Uridine kinase family protein (Microbacteriaceae): nanobody interface notes

The binder covers a mixed patch of the target. One side is the very start of the chain and the helix that follows it. The middle is a loop rich in proline, with a histidine and a tryptophan close by. The other side is a stretch near the end of the chain, where arginine and aspartate sit next to each other. The patch therefore offers greasy, flat places to pack on and charged places to pair with. The target is a uridine kinase family protein from Microbacteriaceae, and the chain used here may be one domain of it. The binder is a nanobody, a single antibody domain that touches its target mostly through three loops, CDR1 to CDR3.

Target sequence: MSPRTVGIDEVVTQITALRDARTPVIVGIDGAGGSGKSTLAAAIAERLGADAVVIPMDDFIVRERMLDDSWDRGWDHDRLLQQVITPLRRGEPVVYQRREWSSNSLSDPIAVPGASIVIVEGITALHPTLAPHWDLAIWVETDAMIALERGRARDAGNENAQHWELWSSNDARYRAEHEPHGRADLIVRGA
Starting nanobody: QVQLVESGGALVQPGGSLRLSCAASGFTVSSYNLRWYRQAPGKEREWVAGMIRIDGYTSYEDSVKGRFTISRDDARNTVYLQMNSLKPEDTAVYYCNVGPLGLYWGQGTQVTVSS

Structure prediction before any mutation:
Amino acid sequence: MSPRTVGIDEVVTQITALRDARTPVIVGIDGAGGSGKSTLAAAIAERLGADAVVIPMDDFIVRERMLDDSWDRGWDHDRLLQQVITPLRRGEPVVYQRREWSSNSLSDPIAVPGASIVIVEGITALHPTLAPHWDLAIWVETDAMIALERGRARDAGNENAQHWELWSSNDARYRAEHEPHGRADLIVRGA
Amino acid sequence: QVQLVESGGALVQPGGSLRLSCAASGFTVSSYNLRWYRQAPGKEREWVAGMIRIDGYTSYEDSVKGRFTISRDDARNTVYLQMNSLKPEDTAVYYCNVGPLGLYWGQGTQVTVSS
Repeated sequence: MSPRTVGIDEVVTQITALRDARTPVIVGIDGAGGSGKSTLAAAIAERLGADAVVIPMDDFIVRERMLDDSWDRGWDHDRLLQQVITPLRRGEPVVYQRREWSSNSLSDPIAVPGASIVIVEGITALHPTLAPHWDLAIWVETDAMIALERGRARDAGNENAQHWELWSSNDARYRAEHEPHGRADLIVRGA
Repeated sequence: QVQLVESGGALVQPGGSLRLSCAASGFTVSSYNLRWYRQAPGKEREWVAGMIRIDGYTSYEDSVKGRFTISRDDARNTVYLQMNSLKPEDTAVYYCNVGPLGLYWGQGTQVTVSS
């Protein structure tokens, strides 16, 4: 059985109910590149106000793996777990490092403001190594050609534009091989 | 009616074992992700364990990893939390949560670990 497809109002309702029972609520949002997952995360955070923060999976990219067949290990899940999830579960301050795309080095530590709701959004958020950690897991479903066209348009005129056919192909492989949409609690259609 | 009923909580000595049950009615547990939470006196409810419906991928809060095991019995439509090597800090009311029931919580079951 596939998870229910819902709108943002239902997502916010479920997050609020979880927040009333416990904090922090940790929400995972996954979807193909160009699917609208960053927009959804931002919209959820806006509706929830100062109580929500968004942590992008792109801060955990391993650049050299994103440009070849190593894509399925192109996100540093261990560092995400160590620097973000474990401190959240212990009620400790979250301080993490971003992987910088241009330099391929780790940043200085980034302090995350305390929040009742932490949204981790990006490709591989619903990978088997991460999905069991979320209080709520969301997949953003969008037509692959629409997502590809959005990604190309977003990167038009920069060096990443040339990679979108590869990245779209990798997203399709991820979906087929790992079925992240099947690990979601809720599906949201991308706009 | 969709319902979740937790049971199996008891008073046990440190080092003991308990198995908690969460019986579901009105939906099929194997179709949804499964979570256990607990709430100690004076504290907020905390996440203990999660289980993904597909392939049974699991994760555990650090202090219970290696001691607690989440599982399910599809024939009985029931979720379990096996708790071994219990410590006084495991004393809490335990709750299960399964989708589409992210909004709903049962009454919980009390676990007390004490000499």

Residues are numbered straight along each chain as shown, not by an antibody scheme. The structures are computed, not measured, and each effect on binding is likewise a computational call, drawn from how a structure prediction model scores the interface.

In the starting model, CDR1 brings the polar contacts. The binder's Arg35 forms a salt bridge with target Asp185, and its side chain hydrogen-bonds to the backbone of Trp134 and Asp135. The binder's Asn33 hydrogen-bonds to Asp185 and to the backbone of Arg183. CDR2 lies over the proline loop, with Ile52, Tyr57 and Ser59 around Pro128, Pro132 and His133. CDR3 reaches the first helix, where Leu103 packs on Ala17. In the framework, Asp62 forms a salt bridge with Arg90. Each candidate below is the parent plus the mutations named, and the parent is the best design so far.

1. The first candidate carries I52F. Ile52 is in CDR2, and in the parent it packs on the target's Ala131, Pro132 and Arg183. Here's what I52F does to this binder: it is predicted to leave affinity about unchanged, so the parent stays. Phe52 packs on the same target residues. Elsewhere, Ile54 gains packing on Glu179, while Tyr57 loses Pro128, Arg35 loses its packing on Asp135 and Glu44 loses a hydrogen bond to Thr23. The likely reason for the even result is that one nonpolar side chain replaces another.

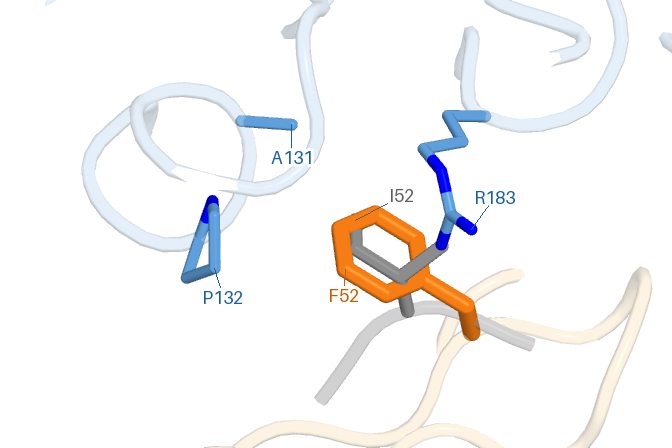
I52F in close-up, with the old side chain in gray, the new one in orange and the target's Ala131, Pro132 and Arg183 in blue. Each close-up shows one of several predicted models, with close polar atoms joined by dashes; the text counts only contacts that most of the models share.

2. This candidate carries P100A, in CDR3. Pro100 sits at the edge of the contact and only grazes the target's Gln14. Given P100A, the model would expect binding that is improved, and the candidate becomes the parent. Ala100 now hydrogen-bonds through its own backbone to Arg4 and Gln14, and it packs on Asp185. Proline's ring restricts the backbone and alanine has no such ring, so the loop is probably freer to settle against the target.

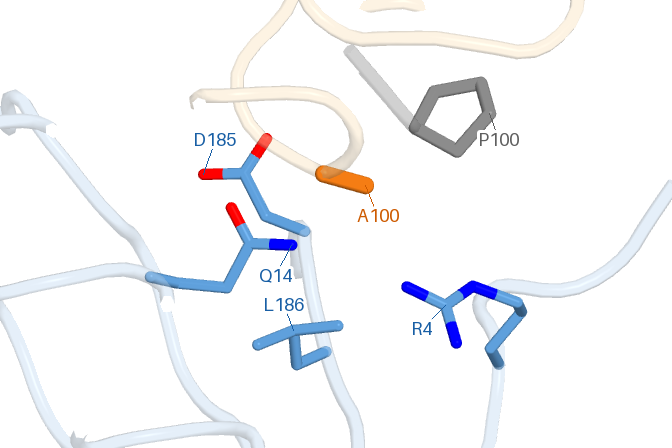
P100A in close-up, with the target's Arg4, Gln14, Asp185 and Leu186.

3. This candidate carries Y57R, in CDR2. Tyr57 packs on the target's Pro128, laying an aromatic ring against a proline. If Y57R is engineered into this binder, the target is predicted to find it a far looser partner, and the parent stays. The model does not settle on a placement it trusts, so there are no new contacts to read. A plausible reason is that a positive charge suits this nonpolar spot poorly.

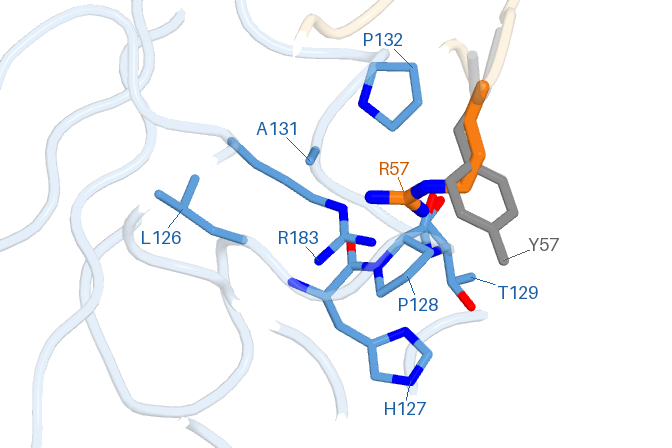
Y57R laid onto the parent's pose, near the target's Pro128, Ala131, Pro132 and Arg183.

4. This candidate returns to CDR3 with A100M. In the current parent, Ala100 makes backbone hydrogen bonds to the target's Arg4 and Gln14 and packs on Asp185. Here's what A100M does to this binder: it is predicted to lower affinity by a large margin, and the parent stays. The modelled complex is no longer reliable, so Met100 has no contacts worth quoting. Methionine is much larger than alanine, and the likely problem is fitting that bulk where a small side chain sits close to the target.

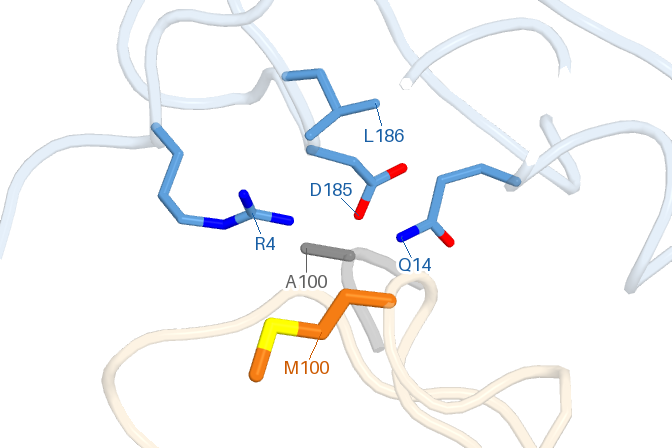
A100M laid onto the parent's pose, with the target's Arg4, Gln14, Asp185 and Leu186.

5. Here two mutations come together, R35G/D55E. Arg35, in CDR1, forms the salt bridge with the target's Asp185, packs on Asp135 and uses its side chain to hydrogen-bond to the backbone of Trp134 and Asp135. Asp55, in CDR2, forms a salt bridge with Arg183. Given R35G/D55E, the model would expect binding that is greatly diminished, and the parent stays. Neither new residue can be placed with confidence. Glycine has no side chain to replace arginine's charge, whereas glutamate keeps the charge of aspartate, so the loss of Arg35 may matter more. The pair is not tested apart, however, and that remains a guess.

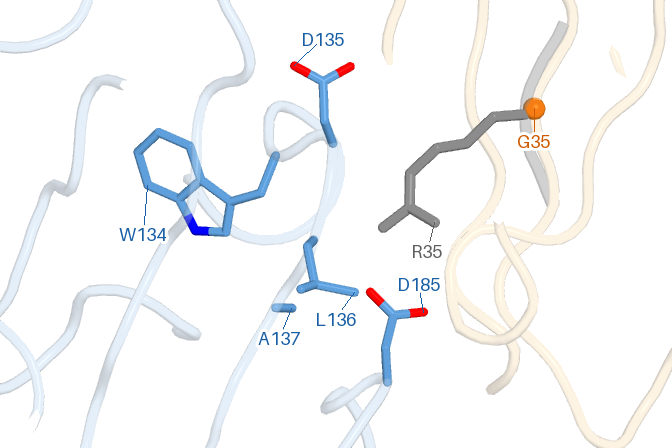
R35G, from the R35G/D55E candidate, laid onto the parent's pose with the target's Trp134, Asp135 and Asp185.

6. This candidate tests position 52 again, with I52Y. Ile52 still packs on the target's Ala131, Pro132 and Arg183. If I52Y is engineered into this binder, the target is predicted to find it a much looser partner, and the parent stays. No dependable pose comes out for Tyr52. Phenylalanine, tried here earlier, is about neutral, and tyrosine differs from it by one hydroxyl group. The added polar group is therefore the natural suspect, though the model does not show how it would interfere.

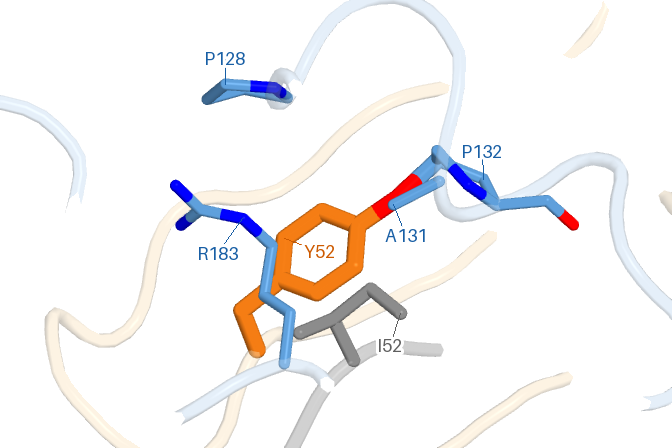
I52Y in close-up, with the target's Pro128, Ala131, Pro132 and Arg183.

7. This candidate carries R53S/Y57V, both in CDR2. The side chain of Arg53 hydrogen-bonds to the backbone of the target's Met1 and Gly182, and Tyr57 packs on Pro128. Here's what R53S/Y57V does to this binder: it is predicted to reduce affinity severely, and the parent stays. The model has no placement it trusts for either residue. Serine is much shorter than arginine and carries no charge, so it probably cannot replace Arg53's reach to Met1 and Gly182. How much Y57V adds to the damage cannot be told from this pair.

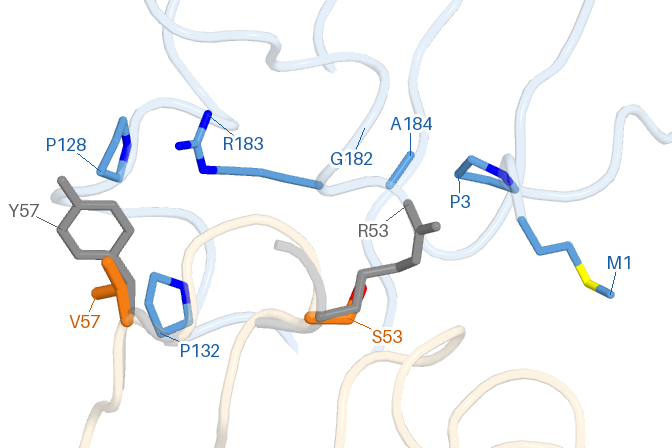
R53S and Y57V laid onto the parent's pose, around the target's Met1, Pro128, Pro132, Gly182 and Arg183.

8. This candidate carries L103V, in CDR3. Leu103 packs on the target's Ala17, in the first helix. Given L103V, the model would expect binding that is improved, and the candidate becomes the parent. Val103 packs on Ala17 just as leucine does. Away from the mutation, Trp47 now packs on His133, while Arg45 loses a backbone hydrogen bond to Arg22. Valine is slightly smaller and still nonpolar, which suits a neighbor as small as alanine, but the contacts alone do not account for the gain.

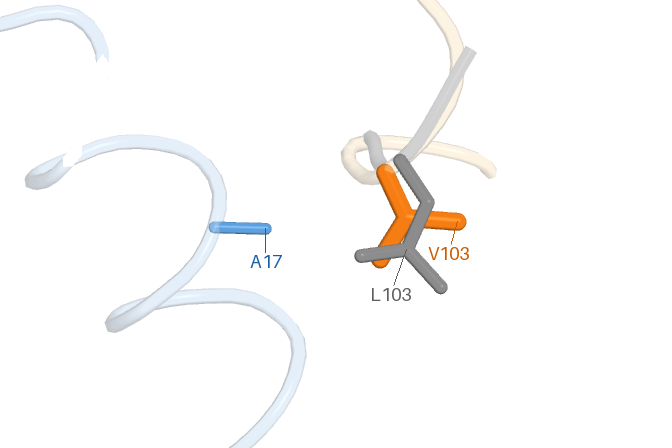
L103V in close-up, with the target's Ala17.

9. This candidate carries S59A, at the end of CDR2. The side chain of Ser59 hydrogen-bonds to the backbone of the target's Pro132, and the residue packs on Pro132 and His133. If S59A is engineered into this binder, the target is predicted to find it a tighter partner, and the candidate becomes the parent. Ala59 keeps the packing on both residues and gives up the hydrogen bond. The likely reading is that a small nonpolar side chain suits this proline surface better than a polar one, enough to outweigh the lost bond.

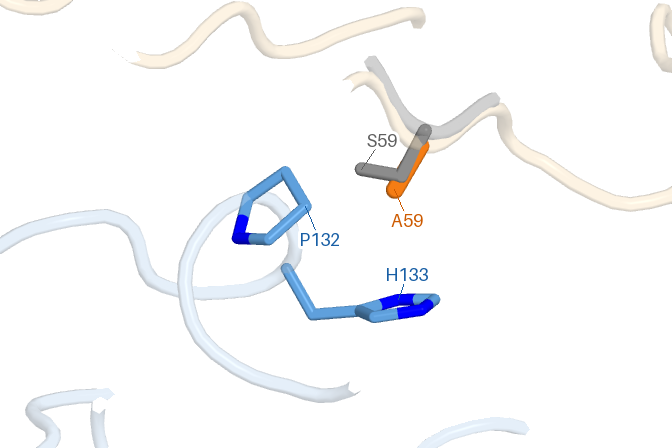
S59A in close-up, with the target's Pro132 and His133.

10. This candidate carries N33W/G50L. Asn33, in CDR1, packs on the target's Asp185 and hydrogen-bonds to it, and its side chain also hydrogen-bonds to the backbone of Arg183. Gly50, in CDR2, has only a faint contact with Pro132. Here's what N33W/G50L does to this binder: it is predicted to cut affinity sharply, and the parent stays. The model cannot place the pair with any certainty. Both mutations put a large side chain where a smaller residue sat, so crowding is the likely trouble, but nothing here shows which of the two is to blame.

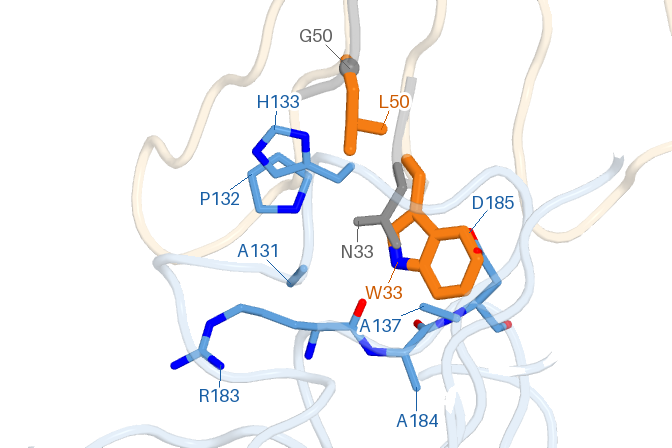
N33W and G50L laid onto the parent's pose, near the target's Pro132, His133, Arg183 and Asp185.

11. This candidate carries A59L. Ala59 packs on the target's Pro132 and His133. Given A59L, the model would expect binding that is much diminished, and the parent stays. The prediction gives no trustworthy position for Leu59. Leucine is nonpolar like alanine, so polarity is not the issue. Its extra size is the likelier cause.

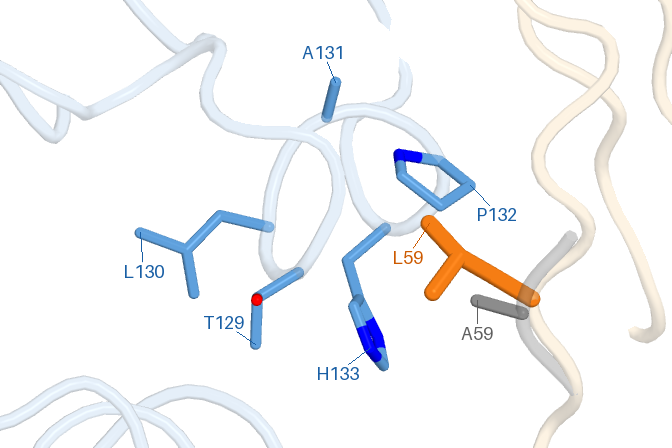
A59L laid onto the parent's pose, with the target's Ala131, Pro132 and His133.

12. This candidate carries S31D/Y57V. Ser31, in CDR1, just brushes the target's Met1, and Tyr57 packs on Pro128 and Pro132. If S31D/Y57V is engineered into this binder, the target is predicted to find it a tighter partner, and the candidate becomes the parent. Asp31 still only brushes Met1, and Val57 keeps Pro132 but loses Pro128. These contacts do not explain the gain, and the two mutations are not separated. The result does suggest that valine is acceptable at 57, where it stays nonpolar, at least in this version of the binder.

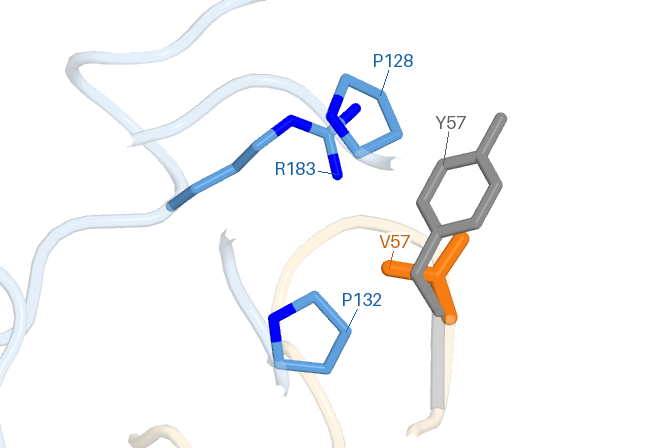
Y57V, from the S31D/Y57V candidate, with the target's Pro128, Pro132 and Arg183.

13. This candidate carries T58V, in CDR2. Thr58 has only marginal contact with the target's Pro132. Here's what T58V does to this binder: it is predicted to keep affinity about where it was, and the parent stays. Val58 touches Pro132 just as lightly, while Gly102 gains a backbone hydrogen bond to Gln14. The two side chains are close in size and this one hardly meets the target, so a small effect is unsurprising.

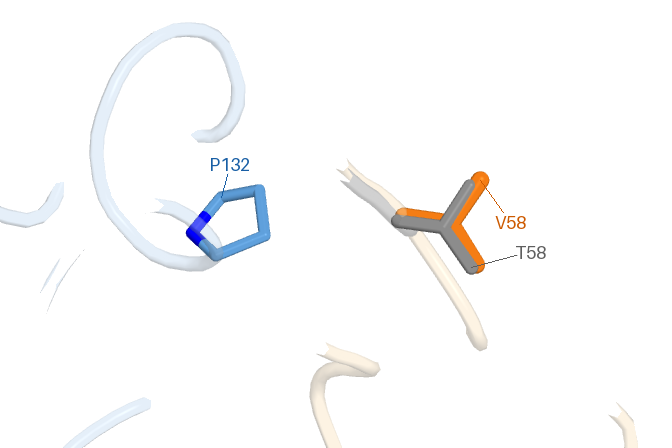
T58V in close-up, with the target's Pro132.

14. This candidate carries I52T/A59L. Ile52 packs on the target's Ala131, Pro132 and Arg183, and Ala59 packs on Pro132 and His133. Given I52T/A59L, the model would expect binding that is far weaker, and the parent stays. Thr52 packs only on Pro132 and adds a hydrogen bond to Arg183. Leu59 still packs on Pro132 and His133, but Val57 loses its packing on Pro132. A59L alone is already predicted to be very harmful, so leucine's size may be enough to explain this result, and the share due to threonine stays unknown.

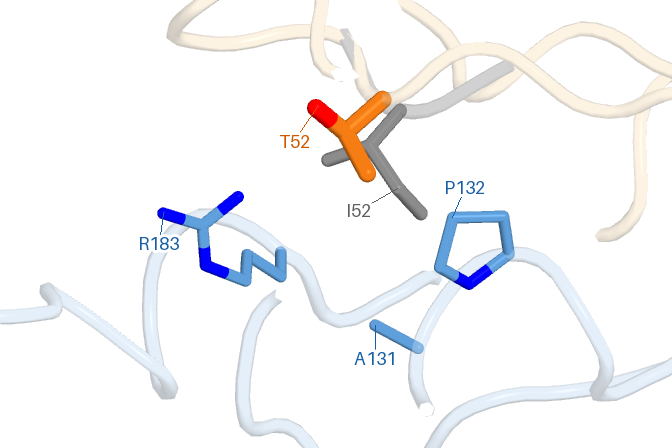
I52T, from the I52T/A59L candidate, with the target's Ala131, Pro132 and Arg183.

15. This candidate carries G102L, in CDR3. Gly102 lies lightly against the target's Gln14 and Leu18. If G102L is engineered into this binder, the target is predicted to find it a more or less unchanged partner, and the parent stays. Leu102 packs on Gln14. The added contact may be offset by the loss of glycine's flexibility, though the contacts do not settle the point.

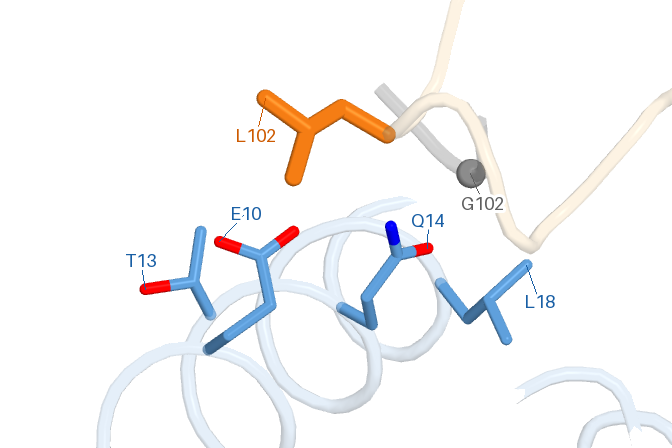
G102L in close-up, with the target's Gln14 and Leu18.

The best design overall is the parent that comes out of candidate 12. It carries S31D, Y57V, S59A, P100A and L103V, and it is predicted to bind far better than the starting nanobody, with a confidently modelled interface.

Final nanobody: QVQLVESGGALVQPGGSLRLSCAASGFTVSDYNLRWYRQAPGKEREWVAGMIRIDGVTAYEDSVKGRFTISRDDARNTVYLQMNSLKPEDTAVYYCNVGALGVYWGQGTQVTVSS

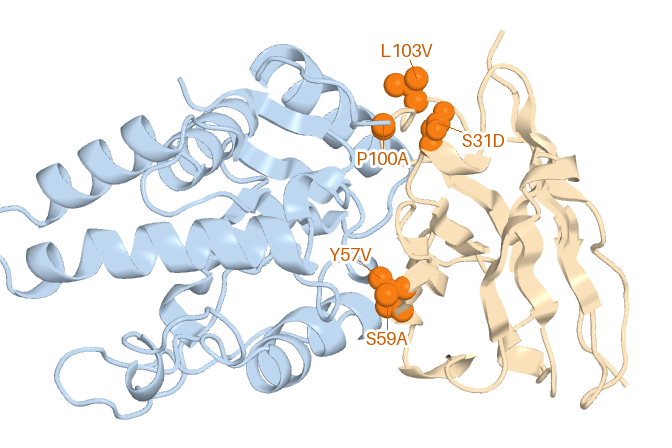
The whole final complex, with the target in pale blue, the binder in pale orange and the side chains that differ from the start as orange spheres.

What this target wants from a binder

The predictions favor polar and charged side chains facing the stretch near the end of the target chain. In the final model, Arg35 pairs with Asp185, Asp55 pairs with Arg183, Asn33 hydrogen-bonds to Asp185, and Arg53 reaches the backbone of Met1 and Gly182. Every candidate that changes one of these is predicted to be far worse, but each also carries a second mutation, so the case for keeping them is strong without being proven residue by residue. Asp62, which pairs with Arg90, is never tested.

Over the proline loop, the predictions favor nonpolar side chains of the right size. Position 52 accepts isoleucine or phenylalanine but not tyrosine. Position 59 does best with alanine: serine is weaker, and leucine is much too large. Position 57 tolerates tyrosine or valine, while arginine is predicted to be very harmful.

In CDR3, position 100 favors small alanine over proline, and methionine is strongly disfavored. Valine is preferred to leucine at 103, against Ala17. Positions 58 and 102 touch the target lightly, and the single changes tried there make little difference.

The things to avoid, then, are extra bulk at 59 and 100, a positive charge at 57, tyrosine at 52, and giving up the polar contacts made by CDR1 and Arg53 without something to replace them.